# Minibinder design against ketosteroid isomerase

The target is ketosteroid isomerase from Acidobacteriota.

Target sequence: MASNNVETLRAAHESWNRRDFAGVVRNSAESLVYTDNARSLSLNGPDKFREWTEAWAKAFSDGRITKPEYIDAGDIVIARFTAEGTNDGPFGSLPPTGGKMSLPFCEICHFDKQGRIVSGGCYYDQYTLLTQLGHIQPLAEAA

Starting binder sequence: MSPLLRAKRDFFYKVVRKSKSPARARRAERKGDAVFDRADREGRMLILLDVIALDSIAGDALRD

Computed backbone of the complex, before any changes:
């Protein structure tokens, strides 16, 4: 059976898909540290994490988390999913391009005994994203 | 400078000019210029390291 921790993470992802940002952070501990490992950003506390999730939604107003799969490791849950969307807002210091994101993510979250997320992080390929958006020159394939 | 590269530079200026410190904004513009001017001189689009540098420059400019 799916653990409560898996359901907590699934609910956060579903909340993001609905743009329910209060729901995204509802089960985060006040001491949360969340890391965007592609950009080496540490987001301390639920408010900073929420801002980060809002920035993704602004960059991709049609953005969705799709095809989620969850691995239950007790007090650790691993999620893999595809982030999809059209770049119609700023991404960091870069303007929108209308480019389409289709990008695998891996997210690892750690839970306390009360079922709150106390730490987490995501992994994605920033080169692939920036190439999909047309911001950087792709590497030439060797023949 | 290509029109696309110039548009990205101009957008970068808009981002860093949101700093509450005019001195930090001006410094960020100068550091950003070095990134964009190099890409222009080399006749290329931005590369990943350029974007990493620009994000770091903007982050420093916008710190409270």
């Amino acid at each position: 059976m799916a653990s409560n921790n898996v359901e907590t993470l699934r609910a956060a992802h579903e909340s993001w898909n609905r743009r329910d940002f209060a729901g995204v952070v509802r089960n985060s501990a006040e001491s949360l540290v969340y890391t965007d490992n592609a950009r080496s950003l540490s987001l301390n506390g639920p408010d900073k994490f929420r801002e980060w999730t809002e920035a993704w939604a602004k960059a991709f107003s049609d953005g969705r988390i799709t095809k989620p799969e969850y691995i239950d490791a007790g007090d650790i849950v691993i999620a893999r999913f595809t982030a999809e969307g059209t770049n119609d807002g700023p991404f960091g210091s870069l303007p929108p391009t209308g480019g389409k994101m289709s990008l695998p993510f891996c997210e690892i979250c750690h839970f306390d005994k009360q079922g709150r997320i106390v730490s987490g992080g995501c992994y994605y390929d920033q080169y692939t994203l920036l190439t999909q958006l047309g911001h950087i020159q792709p590497l030439a394939e060797a023949a | 400078m290509s029109p696309l590269l110039r548009a990205k530079r101009d957008f970068f200026y808009k981002v860093v000019r949101k700093s509450k410190s005019p001195a930090r904004a001006r410094r960020a513009e100068r550091k950003g210029d070095a990134v964009f001017d190099r890409a222009d001189r080399e006749g290329r689009m931005l590369i990943l390291l350029d974007v990493i540098a620009l994000d770091s420059i903007a982050g420093d400019a916008l710190r409270d």

Every structure and outcome here is a computed view of the interface, not a laboratory measurement.

Round 1. The G59R variant, built from the starting design, is predicted to bind about as well as its parent. In binder helix 3, Gly59 has no consistent contact, whereas arginine rests against target Leu41 and hydrogen bonds to the backbone of target Arg39, bringing like charges together. Binder Asp55 trades its hydrogen bond to target Ser93 for a salt bridge with Arg39. Gains and losses may cancel, and the mutation is dropped.

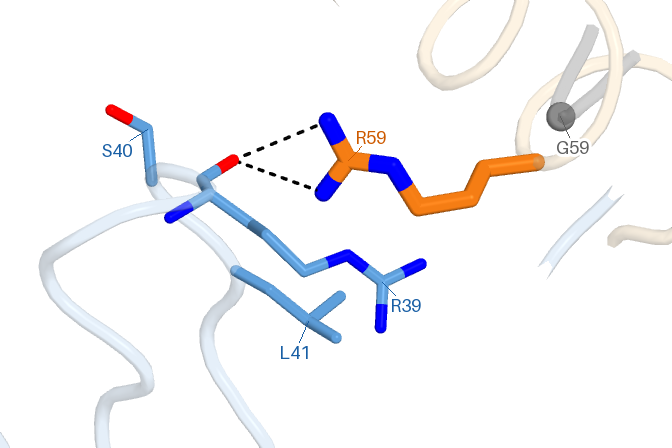
G59R near target Arg39, Ser40 and Leu41, with the old residue gray, the new one orange and the target blue. Dashes in these pictures mark polar contacts in a single prediction; the text counts only contacts that most of the models share.

Round 2. V15L gives a better predicted binder and becomes the current lead. This helix 1 position lies against target Ser93 before and after, but binder Asp55 gains a hydrogen bond to the Ser93 backbone. The longer side chain may seat the target loop more favorably.

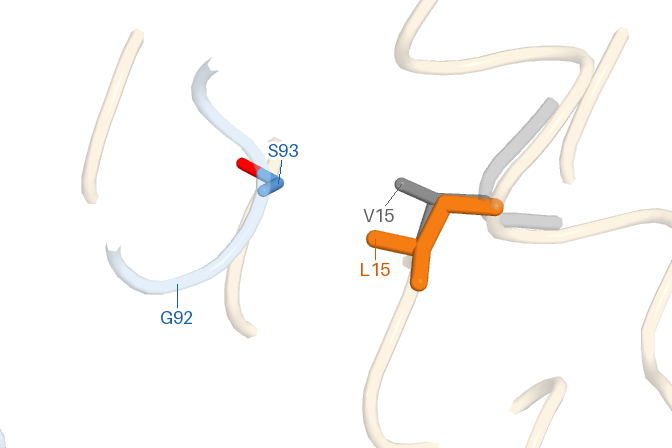
V15L beside target Gly92 and Ser93.

Round 3. Under V51N, predicted binding is far worse. Val51, in binder helix 3, nestles against target Leu94 and Leu130, while the variant cannot be placed reliably. A polar amide probably suits these leucines poorly, since their side chains offer it no hydrogen bonds. Valine stays.

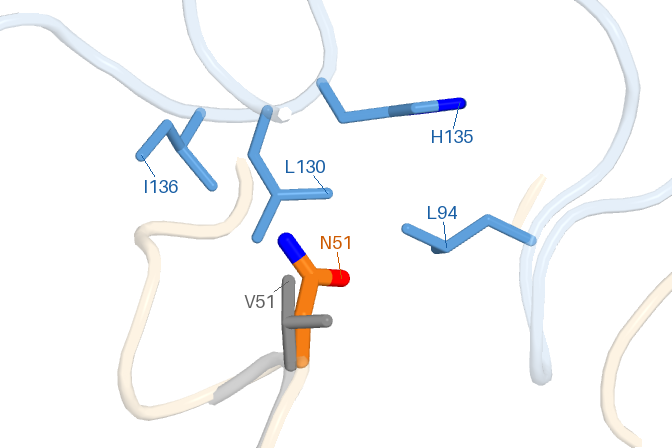
V51N overlaid on the earlier pose, with target Leu94, Leu130, His135 and Ile136.

Round 4. M45W produces essentially unaltered binding in the prediction and is set aside. In a binder loop, Met45 lies against target Ile136 and Gln137, and tryptophan extends that contact to Gly134 and His135. However, binder Leu46 loses its backbone hydrogen bond with Gln137, which may offset the added surface.

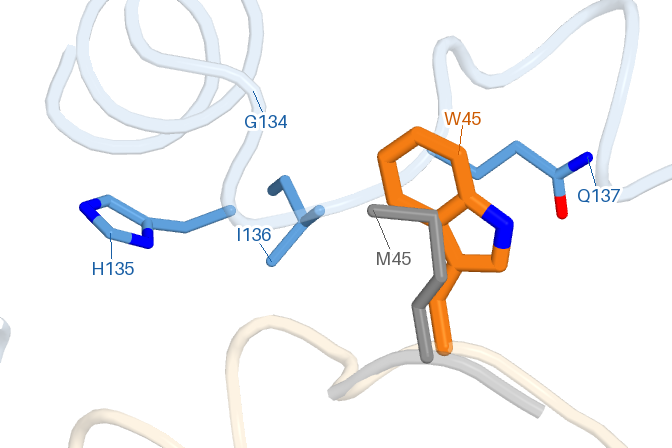
M45W alongside target Gly134, His135, Ile136 and Gln137.

Round 5. The K8Q variant is predicted to be a far stronger binder and becomes the current lead. Like lysine, glutamine reaches from helix 1 to touch target Pro95 and hydrogen bond with the backbone and side chain of target His135. The unchanged contacts do not explain the gain, though a neutral amide may be cheaper to withdraw from water than a charged amine.

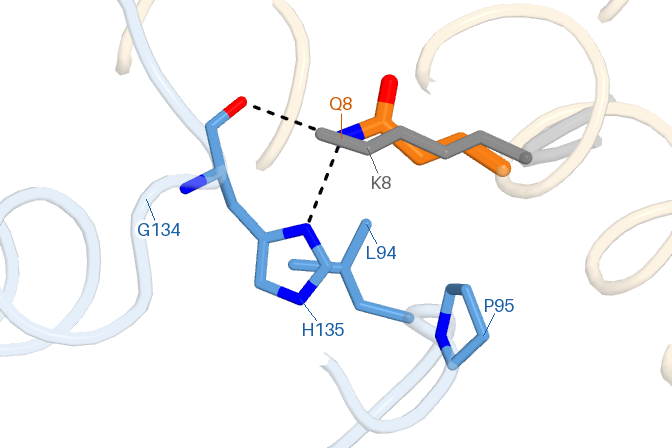
K8Q with target Leu94, Pro95, Gly134 and His135.

Round 6. D55L gives a much worse predicted binder and is discarded. Binder Asp55 hydrogen bonds to the backbone and side chain of target Ser93, and with leucine no dependable pose emerges. A hydrocarbon side chain cannot make those bonds, which probably contributes.

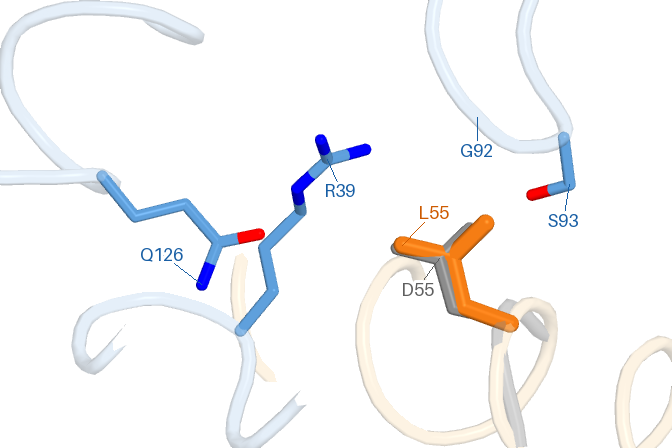
D55L overlaid on the earlier pose, with target Arg39, Gly92, Ser93 and Gln126.

Round 7. Under A7R, L15V and I47T together, predicted binding is better, and all three enter the current lead. Binder Arg7 grazes target Pro95 and Pro96, where alanine grazes only Pro95. The restored Val15 has less contact with target Ser93, and Thr47, in the binder loop, brushes target Ile136 but no longer Gln137. These faint contacts do not explain the gain, and no single mutation can take the credit.

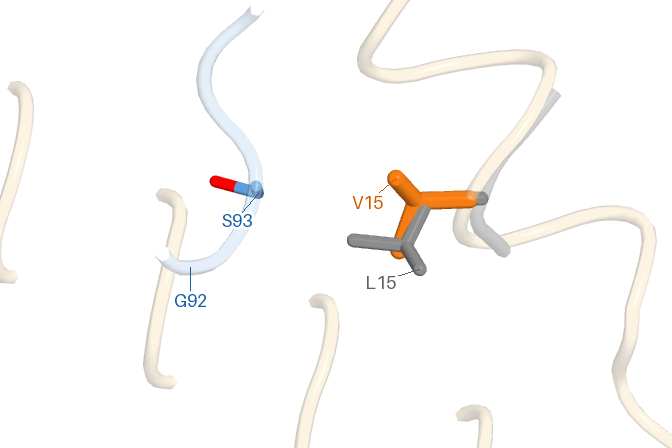
L15V beside target Gly92 and Ser93.

Round 8. L46Q produces far weaker predicted binding, so leucine stays. Binder Leu46 shares a backbone hydrogen bond with target Gln137, whereas glutamine only skims target Leu94, His135, Ile136 and Gln137. Binder Val51 also loses contact with Leu94. Glutamine has the same backbone groups, so the leucine side chain may help hold the binder loop in position.

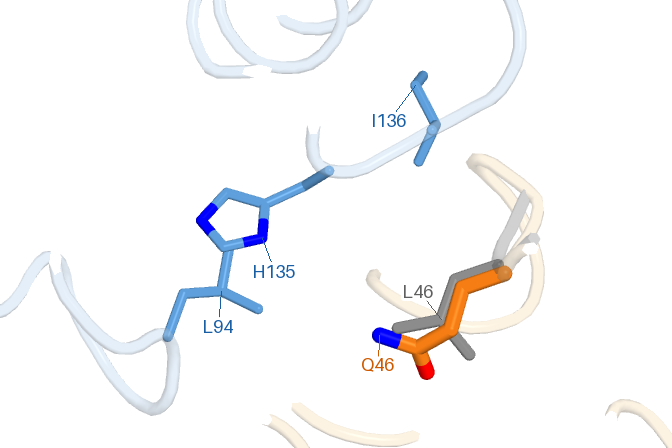
L46Q near target Leu94, His135 and Ile136.

Round 9. The Q8L variant is predicted to bind far more weakly than the current lead and is rejected. Binder Gln8 touches target Pro95 and hydrogen bonds to His135, but the variant has no trustworthy placement. Leucine is similar in size, which suggests that the polar end of the side chain matters.

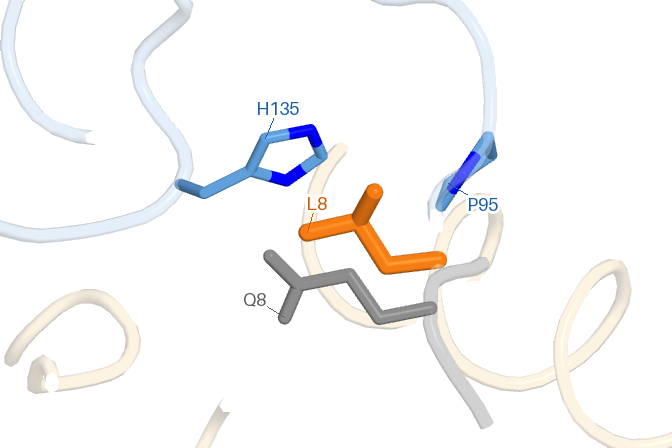
Q8L with target Pro95 and His135.

Round 10. L4Y gives a far worse predicted binder and is dropped. Leu4, in binder helix 1, only brushes target Gly134, while tyrosine hydrogen bonds to the target His135 backbone. Binder Gln8 loses its own bond to that backbone, and binder Leu46 loses its bond to target Gln137. The new contact appears to displace a more useful arrangement.

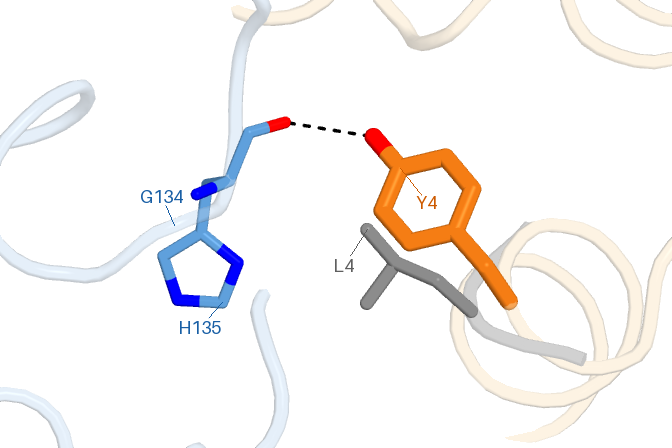
L4Y beside target Gly134 and His135.

Round 11. Under D55H, modelled binding is much worse, and aspartate stays. Histidine keeps a hydrogen bond to the target Ser93 side chain and leans on Ser93 and Leu94, but lacks aspartate's bond to the backbone. Binder Leu48 also parts from target Tyr127, and binder Val51 from target Leu94. The bulkier ring may disturb the seating of helix 3.

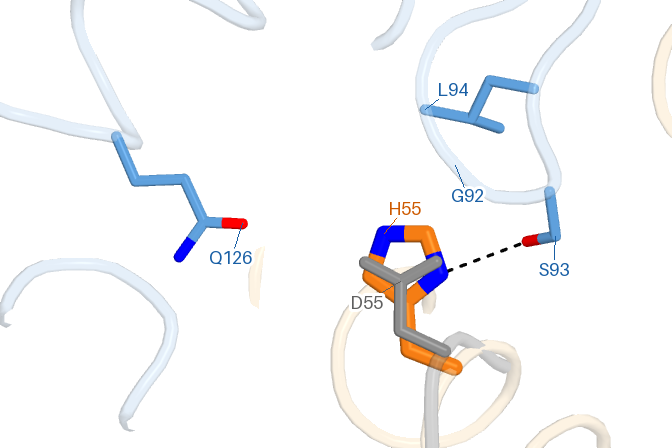
D55H with target Gly92, Ser93, Leu94 and Gln126.

Round 12. L46K produces far weaker predicted binding and is not kept. The current lead pairs the backbone of Leu46 with target Gln137, while the variant cannot be positioned with confidence. Together with L46Q, this suggests that the binder loop needs a nonpolar side chain here.

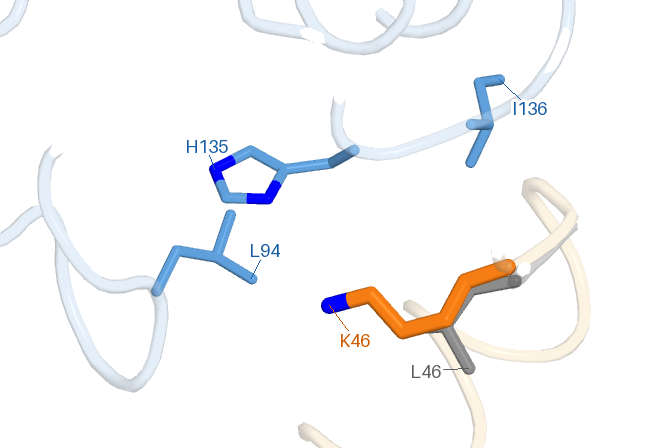
L46K near target Leu94, His135 and Ile136.

Round 13. The D55T variant is expected to be a much weaker binder than the current lead and is discarded. No reliable pose shows what becomes of the hydrogen bonds to target Ser93. Threonine can hydrogen bond, but its short, neutral side chain seems a poor substitute for a carboxylate.

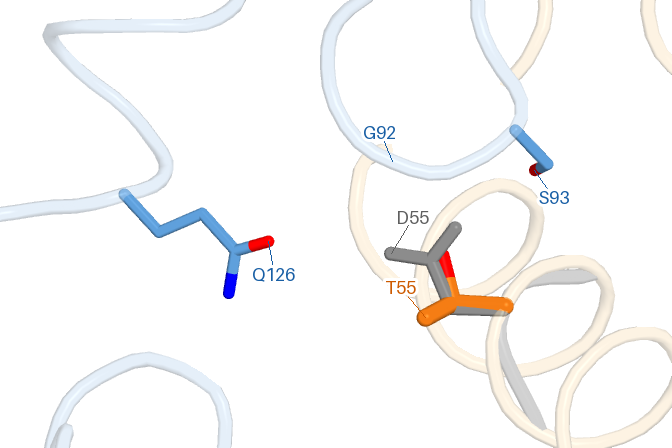
D55T overlaid on the earlier pose, with target Gly92, Ser93 and Gln126.

Round 14. L4M, L48M and V51S together give a far worse predicted binder, and none is kept. In the current lead, Leu4 grazes target Gly134, Leu48 meets target Gln126 and Tyr127, and Val51 meets target Leu94 and Leu130. The variant's placement is uncertain. Polarity at position 51 is a plausible cause, given V51N, but this round cannot separate the mutations.

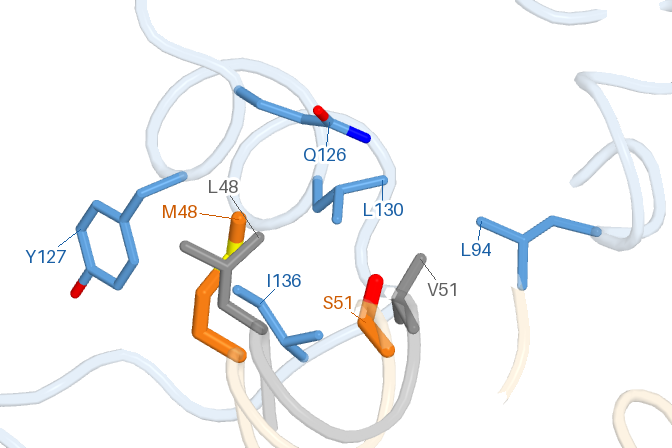
L48M and V51S with target Leu94, Gln126, Tyr127, Leu130 and Ile136.

Round 15. Under D55S, predicted binding is far worse, so aspartate remains. Its hydrogen bonds to target Ser93 disappear, and serine finds no lasting contact. The binder shifts, and its Val51 leaves target Leu94. As with threonine, a hydroxyl apparently lacks the reach or charge this position needs.

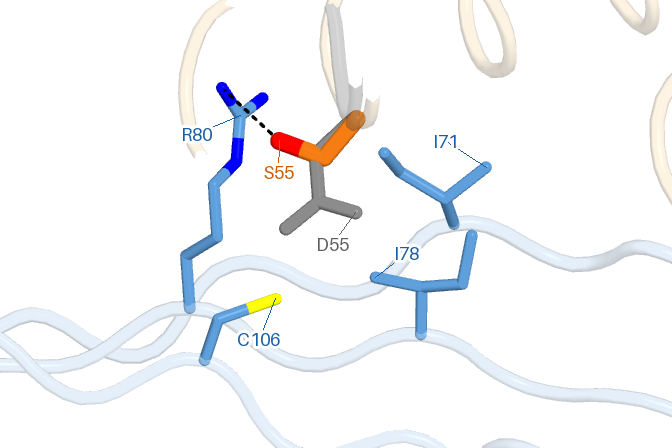
D55S with the earlier binder overlaid on the new pose, near target Ile71, Ile78, Arg80 and Cys106.

Round 16. Q8S, M45I and V51Y together produce much weaker predicted binding and are all dropped. The original residues engage target Pro95 and His135, Ile136 and Gln137, and Leu94 and Leu130, respectively, while the variant has no convincing pose. Serine may be too short and tyrosine too large, but no individual effect is isolated.

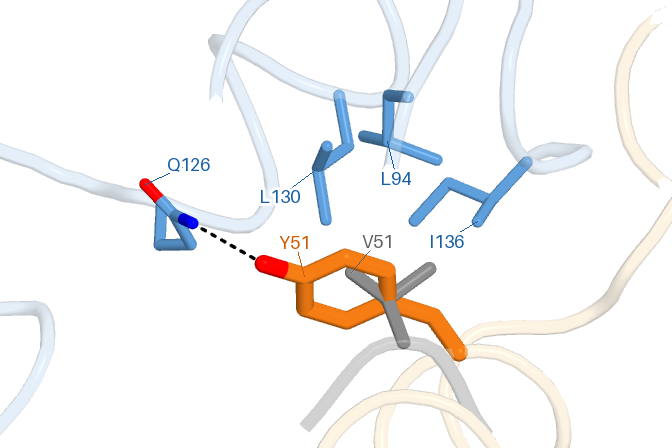
V51Y with target Leu94, Gln126, Leu130 and Ile136.

Round 17. The F11W variant is predicted to be a weaker binder than the current lead, so phenylalanine stays. Phe11, in binder helix 1, covers target Pro90, Ser93, Leu94 and Pro95. Tryptophan retains most of this, gaining Pro96 but losing Ser93. The smaller ring probably matches the shape of this proline-rich loop better.

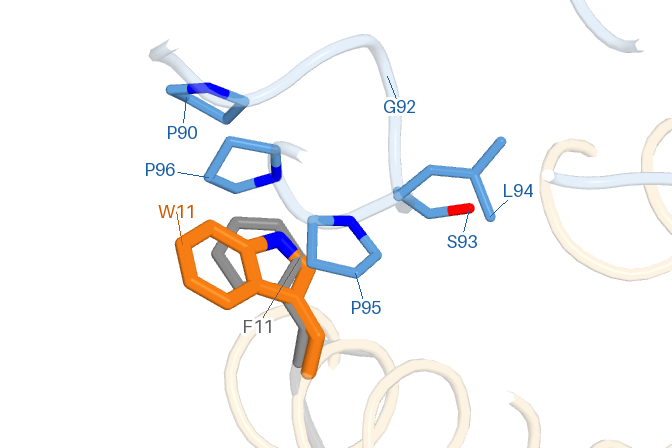
F11W against target Pro90, Ser93, Leu94, Pro95 and Pro96.

Round 18. R7K gives little change in predicted binding and is not adopted. Binder Arg7 only grazes target Pro95 and Pro96, whereas lysine rests on Pro95 and hydrogen bonds to the Pro96 backbone. Binder Leu46 loses its backbone bond with target Gln137, possibly cancelling the benefit.

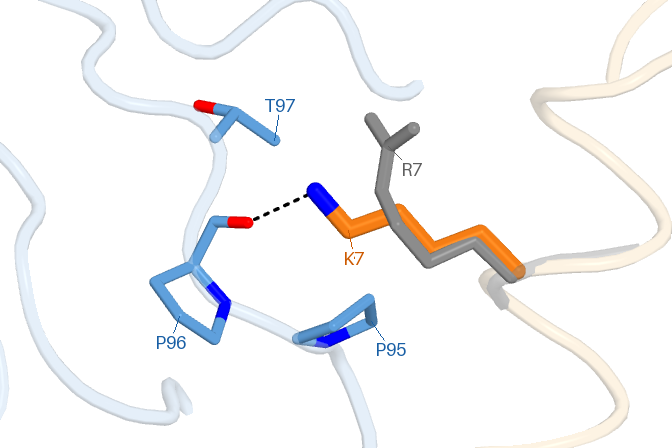
R7K beside target Pro95, Pro96 and Thr97.

Round 19. Under V51S alone, predicted binding is far worse, and valine is retained. Binder Val51 fits against target Leu94 and Leu130, but serine merely brushes Leu130 and Ile136. A new contact between binder Leu48 and target Ile136 does not compensate. As with asparagine, lost hydrophobic packing is the likely cause.

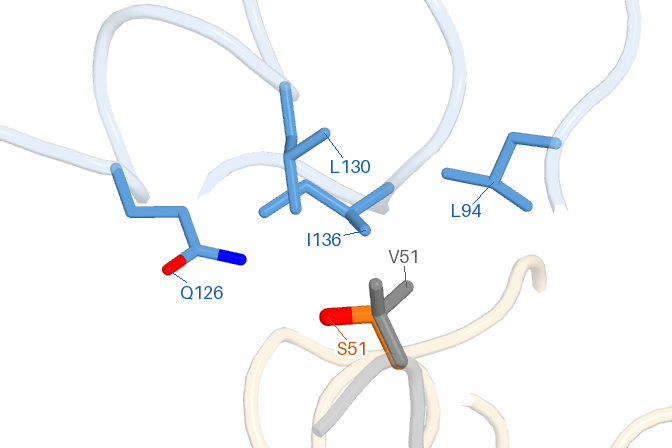
V51S with target Leu94, Gln126, Leu130 and Ile136.

The best design overall comes from round 7. It differs from the start by A7R, K8Q and I47T, with position 15 back at valine. Its interface is confidently modelled, and it is predicted to bind far better than the starting design.

Final binder sequence: MSPLLRRQRDFFYKVVRKSKSPARARRAERKGDAVFDRADREGRMLTLLDVIALDSIAGDALRD

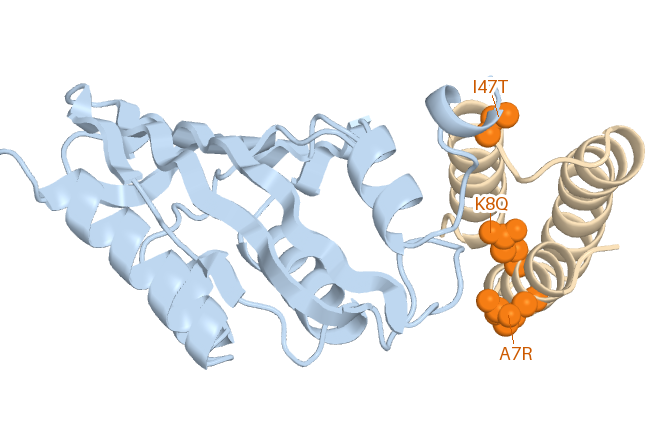
The final complex, with the target pale blue, the binder pale orange and the A7R, K8Q and I47T side chains as orange spheres.

The predictions favor a binder that engages the target loops at Pro90 to Pro96 and Gly134 to Gln137, along with the helix bearing Gln126, Tyr127 and Leu130. On binder helix 1, they favor a neutral hydrogen bonding side chain at position 8, where glutamine facing target His135 brings the largest gain. Position 11 prefers phenylalanine to tryptophan against the target prolines.

On binder helix 3, the predictions favor compact, nonpolar Val51 against target Leu94 and Leu130, and the Asp55 carboxylate at target Ser93, where leucine, histidine, threonine and serine all fare far worse. Binder Leu48 covers target Gln126 and Tyr127, though it is never varied alone. In the binder loop, position 45 accepts methionine or tryptophan, while position 46 favors leucine, apparently for more than its backbone hydrogen bond, which can be lost without net cost.

The changes to avoid are polar side chains at binder positions 46 and 51, leucine at 8, tyrosine at 4 and loss of the carboxylate at 55. Extra contacts from positions 7, 45 and 59 bring no predicted gain when an existing hydrogen bond is lost in exchange.